Engineer: The starting design is a nanobody against HigA, a bacterial addiction module antidote protein.

Target: MHNPPHPGELLHDLWLEPMGLSITAAAKHLHVSRKTLSEIVNGKAAISSEMAVRLELAFGKSAASWLAHQAEYDLWQLKSKRQDLDITRLAPVAA

Starting nanobody: EVQLVESGGGLVQPGGSLTLSCAASGSNFRILYMAWYRQAPGKKRELVAEIDIRGATYYMDSVKGRFTISRDNAKNSVYLQMNSLRAEDTAVYYCAAGILRAGVYSYGHWGQGTLVTVSS

Predicted structure:
Amino acid sequence: MHNPPHPGELLHDLWLEPMGLSITAAAKHLHVSRKTLSEIVNGKAAISSEMAVRLELAFGKSAASWLAHQAEYDLWQLKSKRQDLDITRLAPVAA
Amino acid sequence: EVQLVESGGGLVQPGGSLTLSCAASGSNFRILYMAWYRQAPGKKRELVAEIDIRGATYYMDSVKGRFTISRDNAKNSVYLQMNSLRAEDTAVYYCAAGILRAGVYSYGHWGQGTLVTVSS
């Protein structure tokens, strides 16, 4: 996926905003703190496996799909820093 | 109230293709999320594919590359193009939706299912 949005943006734009549901009200429904949900919506925290399950139960989009989106986002954020990791491909040692 | 109706199931040979359709009917609603599930005899229902209102898709591993989910927002319909069908794809296929109506979101709307049988 090319330059994916943070999955928290999808949660906000595709569910919370059209539903008129505030972060405070959504957090109450999900049984999490407002801070926890706000950090996800604002792209400051990743969707955990437990949060993915809570989102599936509340909204229907599968936990697996939330986690897949989070992974694509995380990998995209590392794209410009891959060379900085300074890891070369391991080569087989000639006998 | 919103109703979902699946269609397009039938008997097909291994390697064949089918297109499933799911049409939503009712008034004053938006579909935020749709998915196809399937249930084989004696097995638990499993997610096959899903699509959100912006068209982003997700597929289970065993169907990736063979099945394509798409939606037509003007017709309130979702489709599942199934290619290279295998005996293991035999199941009743159900369409599921998350629906926004009059400001109220509800999830768990299900159709009646459509049977797909893949046998030689």

How does it sit?

Analyst: Every structure and binding outcome here is a computed prediction rather than a measurement. Numbering is sequential along each chain, with no antibody scheme.

In CDR1, binder Y33 lies against target W15, G60 and K61. In CDR2, binder D52, I53 and R54 gather around target L14, and R54 forms a salt bridge with target D13. Binder E50 hydrogen-bonds to target S62 and S65, while binder Y58 covers target A64, S65 and A68. In CDR3, binder L100 meets target P18 and M19, and binder Y105 and Y107 both touch target F59.

Engineer: What happens with R to K at position 54 and Y to S at position 58?

Analyst: Computed binding goes down, so the starting design remains the parent, the design on which the next round builds. Lysine keeps the charge that pairs with target D13, but serine lacks the ring that covers target A64, S65 and A68. The variant has no reliable pose, and neither mutation can be blamed alone.

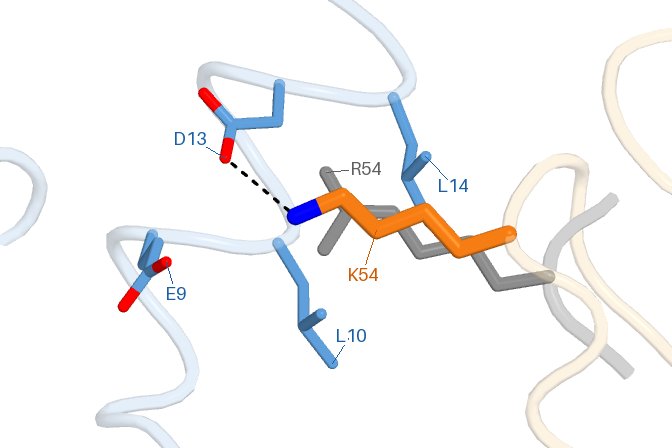
R to K at position 54, with the old side chain gray, the new one orange, and target residues including D13 and L14 blue. Dashes in these pictures mark polar contacts in a single prediction; the discussion ignores those that don't recur across predictions.

Engineer: And D to T at position 52?

Analyst: It is predicted to be damaging and is dropped. The aspartate rests against target L14. Threonine removes the charge and branches next to the backbone, which might fit poorly, but its placement is too uncertain for contacts to explain the result.

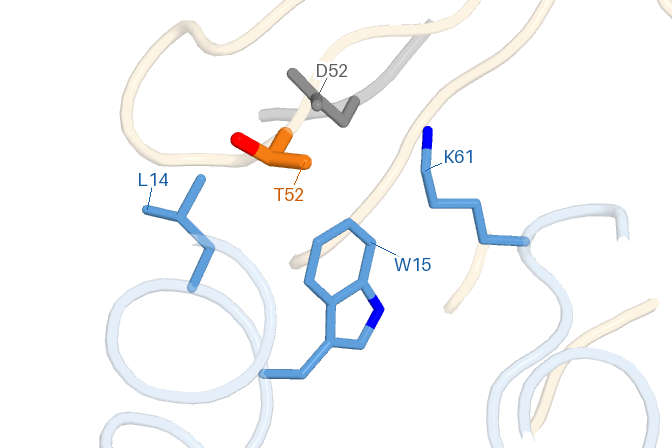
D to T at position 52, with target L14, W15 and K61.

Engineer: What about Y to F at position 105?

Analyst: Predicted binding is weaker, and tyrosine stays. It nestles against target W15, M19 and F59, hydrogen-bonding to W15 and the backbone of F59. Phenylalanine keeps the ring but lacks the hydroxyl, so the likely cost is polar anchoring within this largely hydrophobic patch.

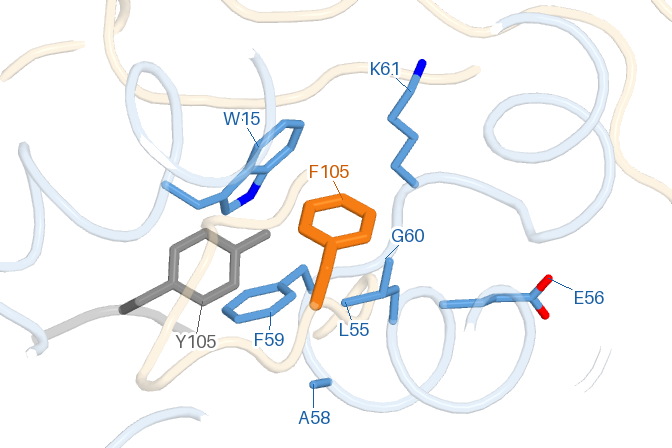
Y to F at position 105, overlaid on the parent's pose, with target W15 and F59.

Engineer: How does Y to L at position 33 fare?

Analyst: The modelled interface improves, and this becomes the parent. Tyrosine touches target W15, G60 and K61 and hydrogen-bonds to the G60 backbone. Leucine keeps only the K61 contact, but binder E50 now also settles against that lysine. The smaller side chain may let those opposite charges meet more comfortably.

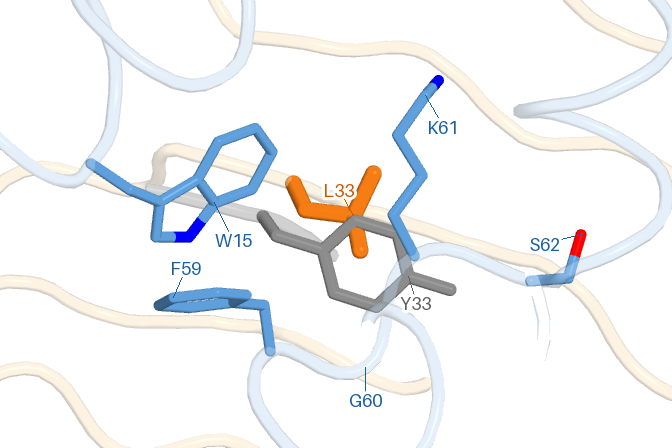
Y to L at position 33, with target W15, G60 and K61.

Engineer: What of L to G at position 33 with Y to G at position 107?

Analyst: Computed binding falls sharply, and neither is kept. In the parent, binder L33 touches target K61, and binder Y107 lies on target F59 and G60. Glycines remove both side chains and may loosen the loops. No dependable pose emerges, and the two effects cannot be separated.

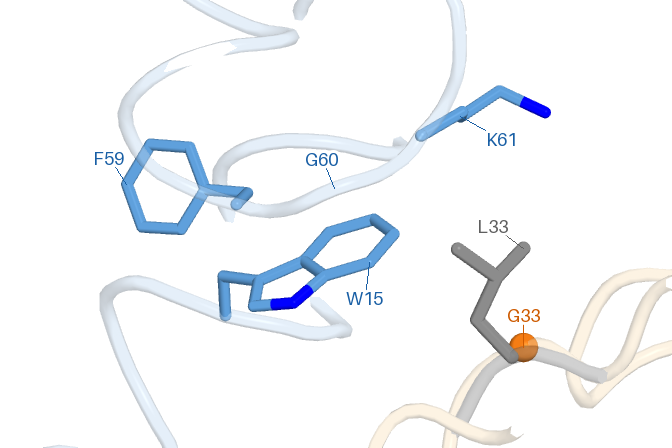
L to G at position 33, overlaid on the parent's pose, with target G60 and K61.

Engineer: And D to T at position 52 with Y to L at position 107?

Analyst: The pair is predicted to be very damaging, so the parent stands. Threonine at the position facing target L14 is already unfavorable alone in the starting design. Leucine may add to the cost by replacing the flat ring on target F59 and G60, though the new contacts are unresolved.

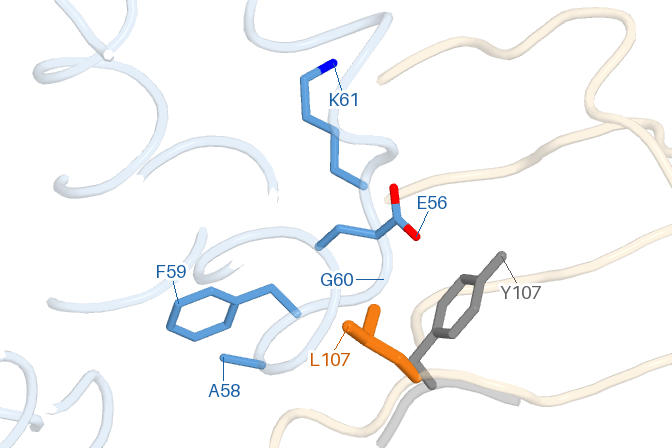
Y to L at position 107, overlaid on the parent's pose, with target F59 and G60.

Engineer: What follows from R to Y at position 54 and Y to G at position 107?

Analyst: The modelled interface deteriorates badly, and both are discarded. Tyrosine cannot make arginine's salt bridge with target D13, and glycine has no side chain to cover target F59 and G60. Either loss could matter, and the variant cannot be placed reliably.

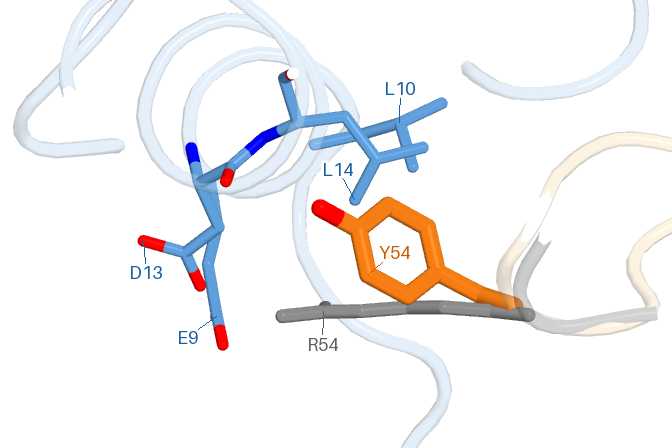
R to Y at position 54, overlaid on the parent's pose, with target D13 and L14.

Engineer: How about E to N at position 50 with Y to V at position 107?

Analyst: Predicted binding is much weaker, leaving the parent unchanged. Binder E50 forms a salt bridge with target K61 and hydrogen-bonds to target S65 and the S62 backbone. Asparagine is shorter and neutral, while valine offers target F59 less surface than a ring. Both are plausible costs, with no clear pose to distinguish them.

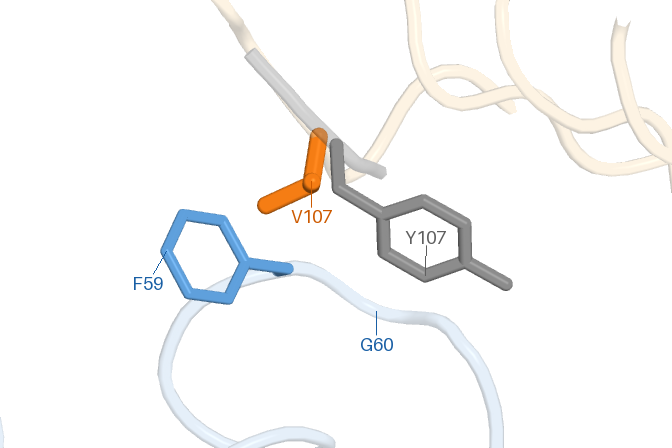
Y to V at position 107, overlaid on the parent's pose, with target F59 and G60.

Engineer: What does Y to L at position 105 do?

Analyst: Computed binding drops steeply, so it is rejected. Leucine is hydrophobic, but has neither the broad face that meets target W15, M19 and F59 nor a hydroxyl for hydrogen bonding. Its own contacts are uncertain, but hydrophobicity alone appears insufficient.

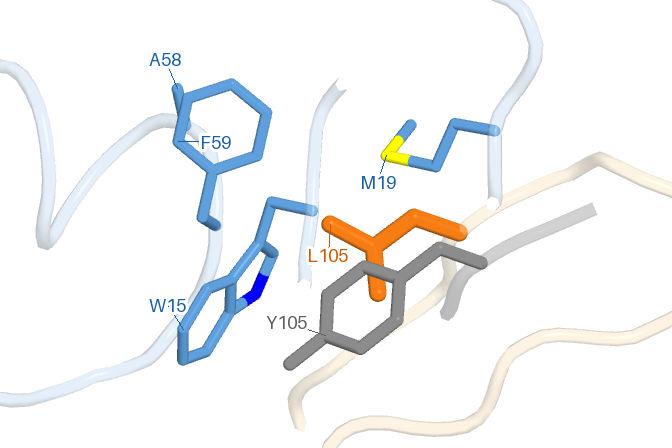
Y to L at position 105, with target W15, M19 and F59.

Engineer: And Y to F at position 105, now that the parent carries L33?

Analyst: It is again predicted to be damaging and is not kept. The loss is smaller than with leucine on the same parent. Neither variant has a trustworthy pose, but the order suggests that the ring supplies useful packing and the hydroxyl adds bonds to target W15 and F59.

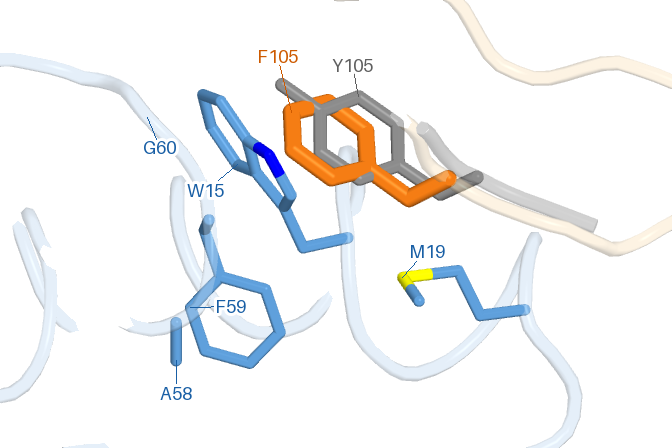
Y to F at position 105, with target W15, M19 and F59.

Engineer: What about Y to R at position 107?

Analyst: The modelled interface deteriorates severely, and the parent is retained. A flexible, charged chain replaces the ring on target F59 and G60. Where it would settle is unclear, but that uncharged surface probably suits an aromatic face better.

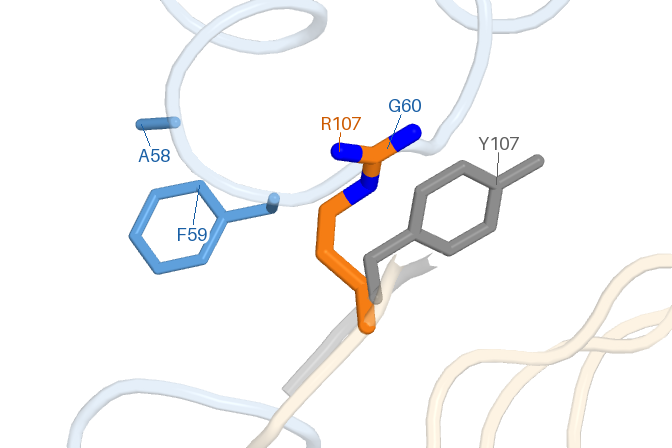
Y to R at position 107, overlaid on the parent's pose, with target F59 and G60.

Engineer: How does L to T at position 33 compare?

Analyst: Predicted binding is far weaker, so leucine stays. Threonine is shorter and more polar, and may not reproduce leucine's contact with target K61, whose side chain is hydrocarbon below its charged tip. No firm pose confirms that inference.

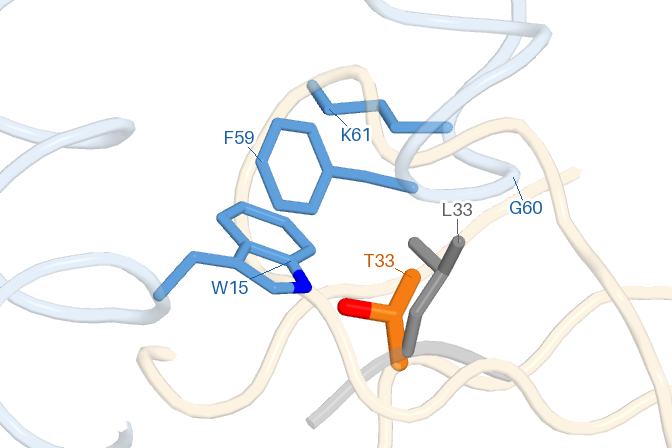
L to T at position 33, overlaid on the parent's pose, with target G60 and K61.

Engineer: And L to Q at position 100 with Y to L at position 105?

Analyst: Together they are predicted to be highly damaging, and neither carries forward. In this parent, binder L100 touches target P18, while binder Y105 spans target W15, M19 and F59. The new arrangement is unresolved. Since leucine at 105 is very costly alone, this round says little about glutamine.

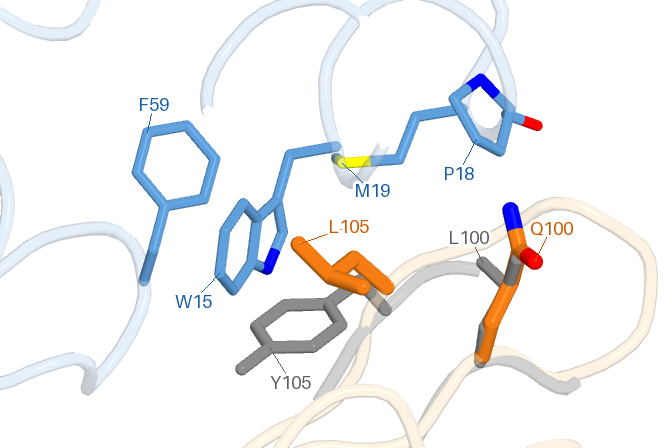
L to Q at position 100 and Y to L at position 105, overlaid on the parent's pose, with target W15, P18, M19 and F59.

Engineer: Then what about L to Q at position 100 alone?

Analyst: Computed binding goes down heavily, and it too is dropped. The ring of target P18 is a natural nonpolar partner for leucine. Glutamine's amide probably suits it poorly, although the variant has no convincing placement.

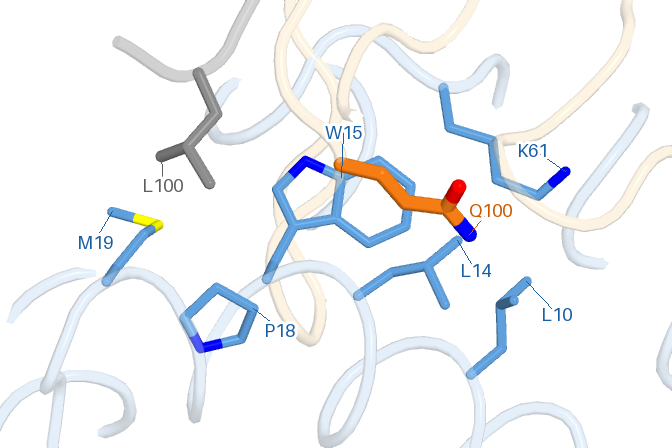
L to Q at position 100, overlaid on the parent's pose, with target P18 and M19.

Engineer: What happens with L to M at position 33?

Analyst: Predicted binding is much weaker, and the parent holds. Methionine is hydrophobic like the leucine beside target K61, but longer and unbranched. Shape may matter, yet the bulkier tyrosine fits in the starting design. With no settled pose, the contacts do not explain so large a loss.

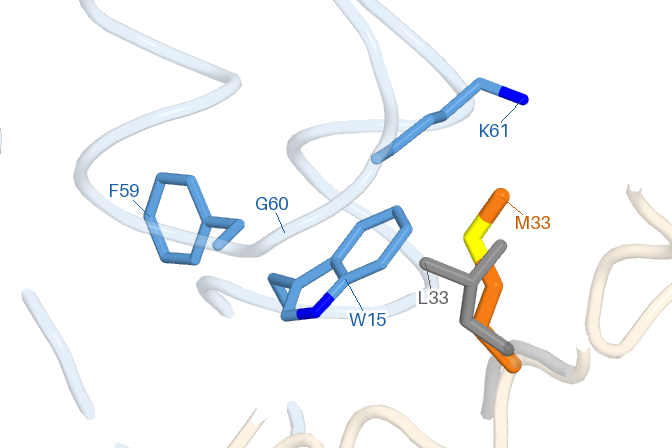
L to M at position 33, overlaid on the parent's pose, with target W15 and K61.

Engineer: And D to V at position 52 with Y to F at position 107?

Analyst: The pair is predicted to be advantageous and becomes the parent. Valine keeps the contact with target L14, offering a nonpolar surface in place of a charge. It resembles threonine in shape but has no hydroxyl, which may suit leucine better. Phenylalanine keeps a ring on target G60, though the F59 contact is absent here. Binder E50 gains a hydrogen bond to target S62 and loses its packing against K61. Neither mutation can take the credit alone.

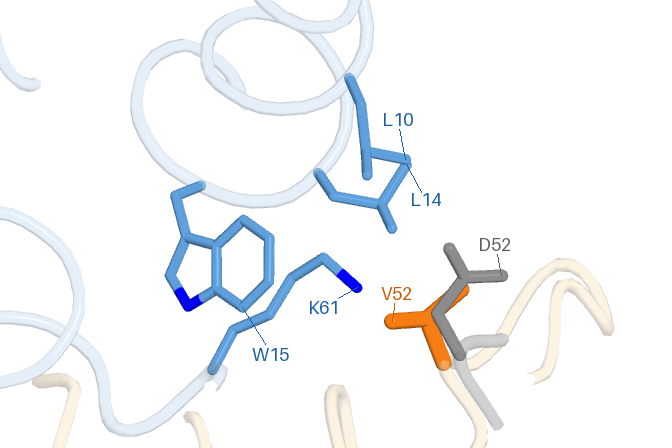
D to V at position 52, with target L10, L14 and W15.

Engineer: What about R to K at position 54 with A to I at position 56?

Analyst: Computed binding goes up, and both are kept. Lysine preserves the salt bridge with target D13 and the contact with L14. Alanine at 56, in CDR2, has no steady partner, whereas isoleucine reaches target L10. That added hydrophobic contact is a plausible benefit, but it is not isolated. Lysine evidently can be accommodated, which casts suspicion on the serine in the first round, though the parents differ.

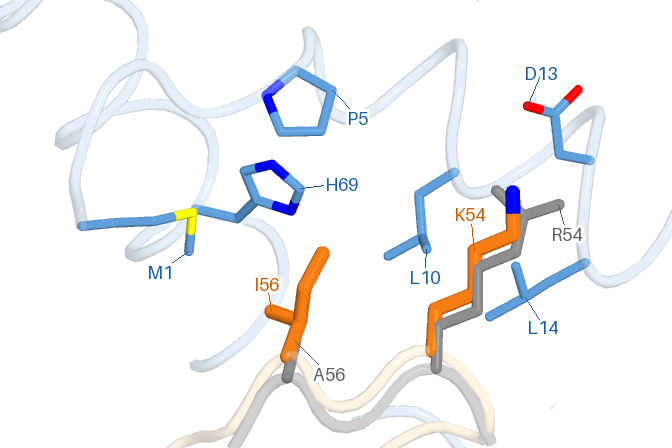
R to K at position 54 and A to I at position 56, with target L10, D13 and L14.

Engineer: Which design is best overall?

Analyst: That one, carrying L33, V52, K54, I56 and F107. Its predicted binding is far stronger than the starting design's, with moderate confidence in the interface. In this model, binder F107 touches both target F59 and G60, binder L33 meets target G60 and K61, and binder E50 again lies against K61.

Final nanobody: EVQLVESGGGLVQPGGSLTLSCAASGSNFRILLMAWYRQAPGKKRELVAEIVIKGITYYMDSVKGRFTISRDNAKNSVYLQMNSLRAEDTAVYYCAAGILRAGVYSFGHWGQGTLVTVSS

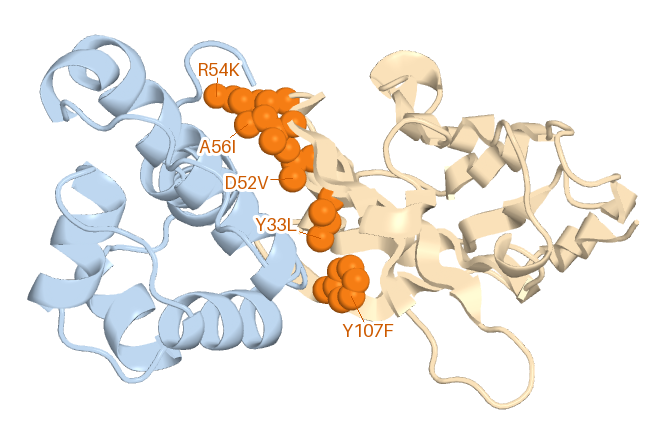
The whole final complex, with the target pale blue, the binder pale orange, and side chains that differ from the start as orange spheres.

Engineer: What does this target want from a binder?

Analyst: The predictions favor hydrophobic coverage held by specific polar anchors. In CDR3, that means tyrosine at 105, bonded to target W15 and F59, leucine at 100 against target P18, and an aromatic ring at 107 over target F59 and G60. In CDR1, leucine is the best residue tried at 33.

In CDR2, the favored design sets nonpolar V52, I53 and I56 against target L10 and L14, a positive charge at 54 beside target D13, glutamate at 50 by target K61, S62 and S65, and tyrosine at 58 along the target helix bearing A64 and A68. These preferences are less certain, resting mostly on paired mutations or contacts alone.

The predictions argue against removing the hydroxyl or ring at 105, and against glutamine at 100, arginine at 107, threonine at 52, and threonine or methionine at 33.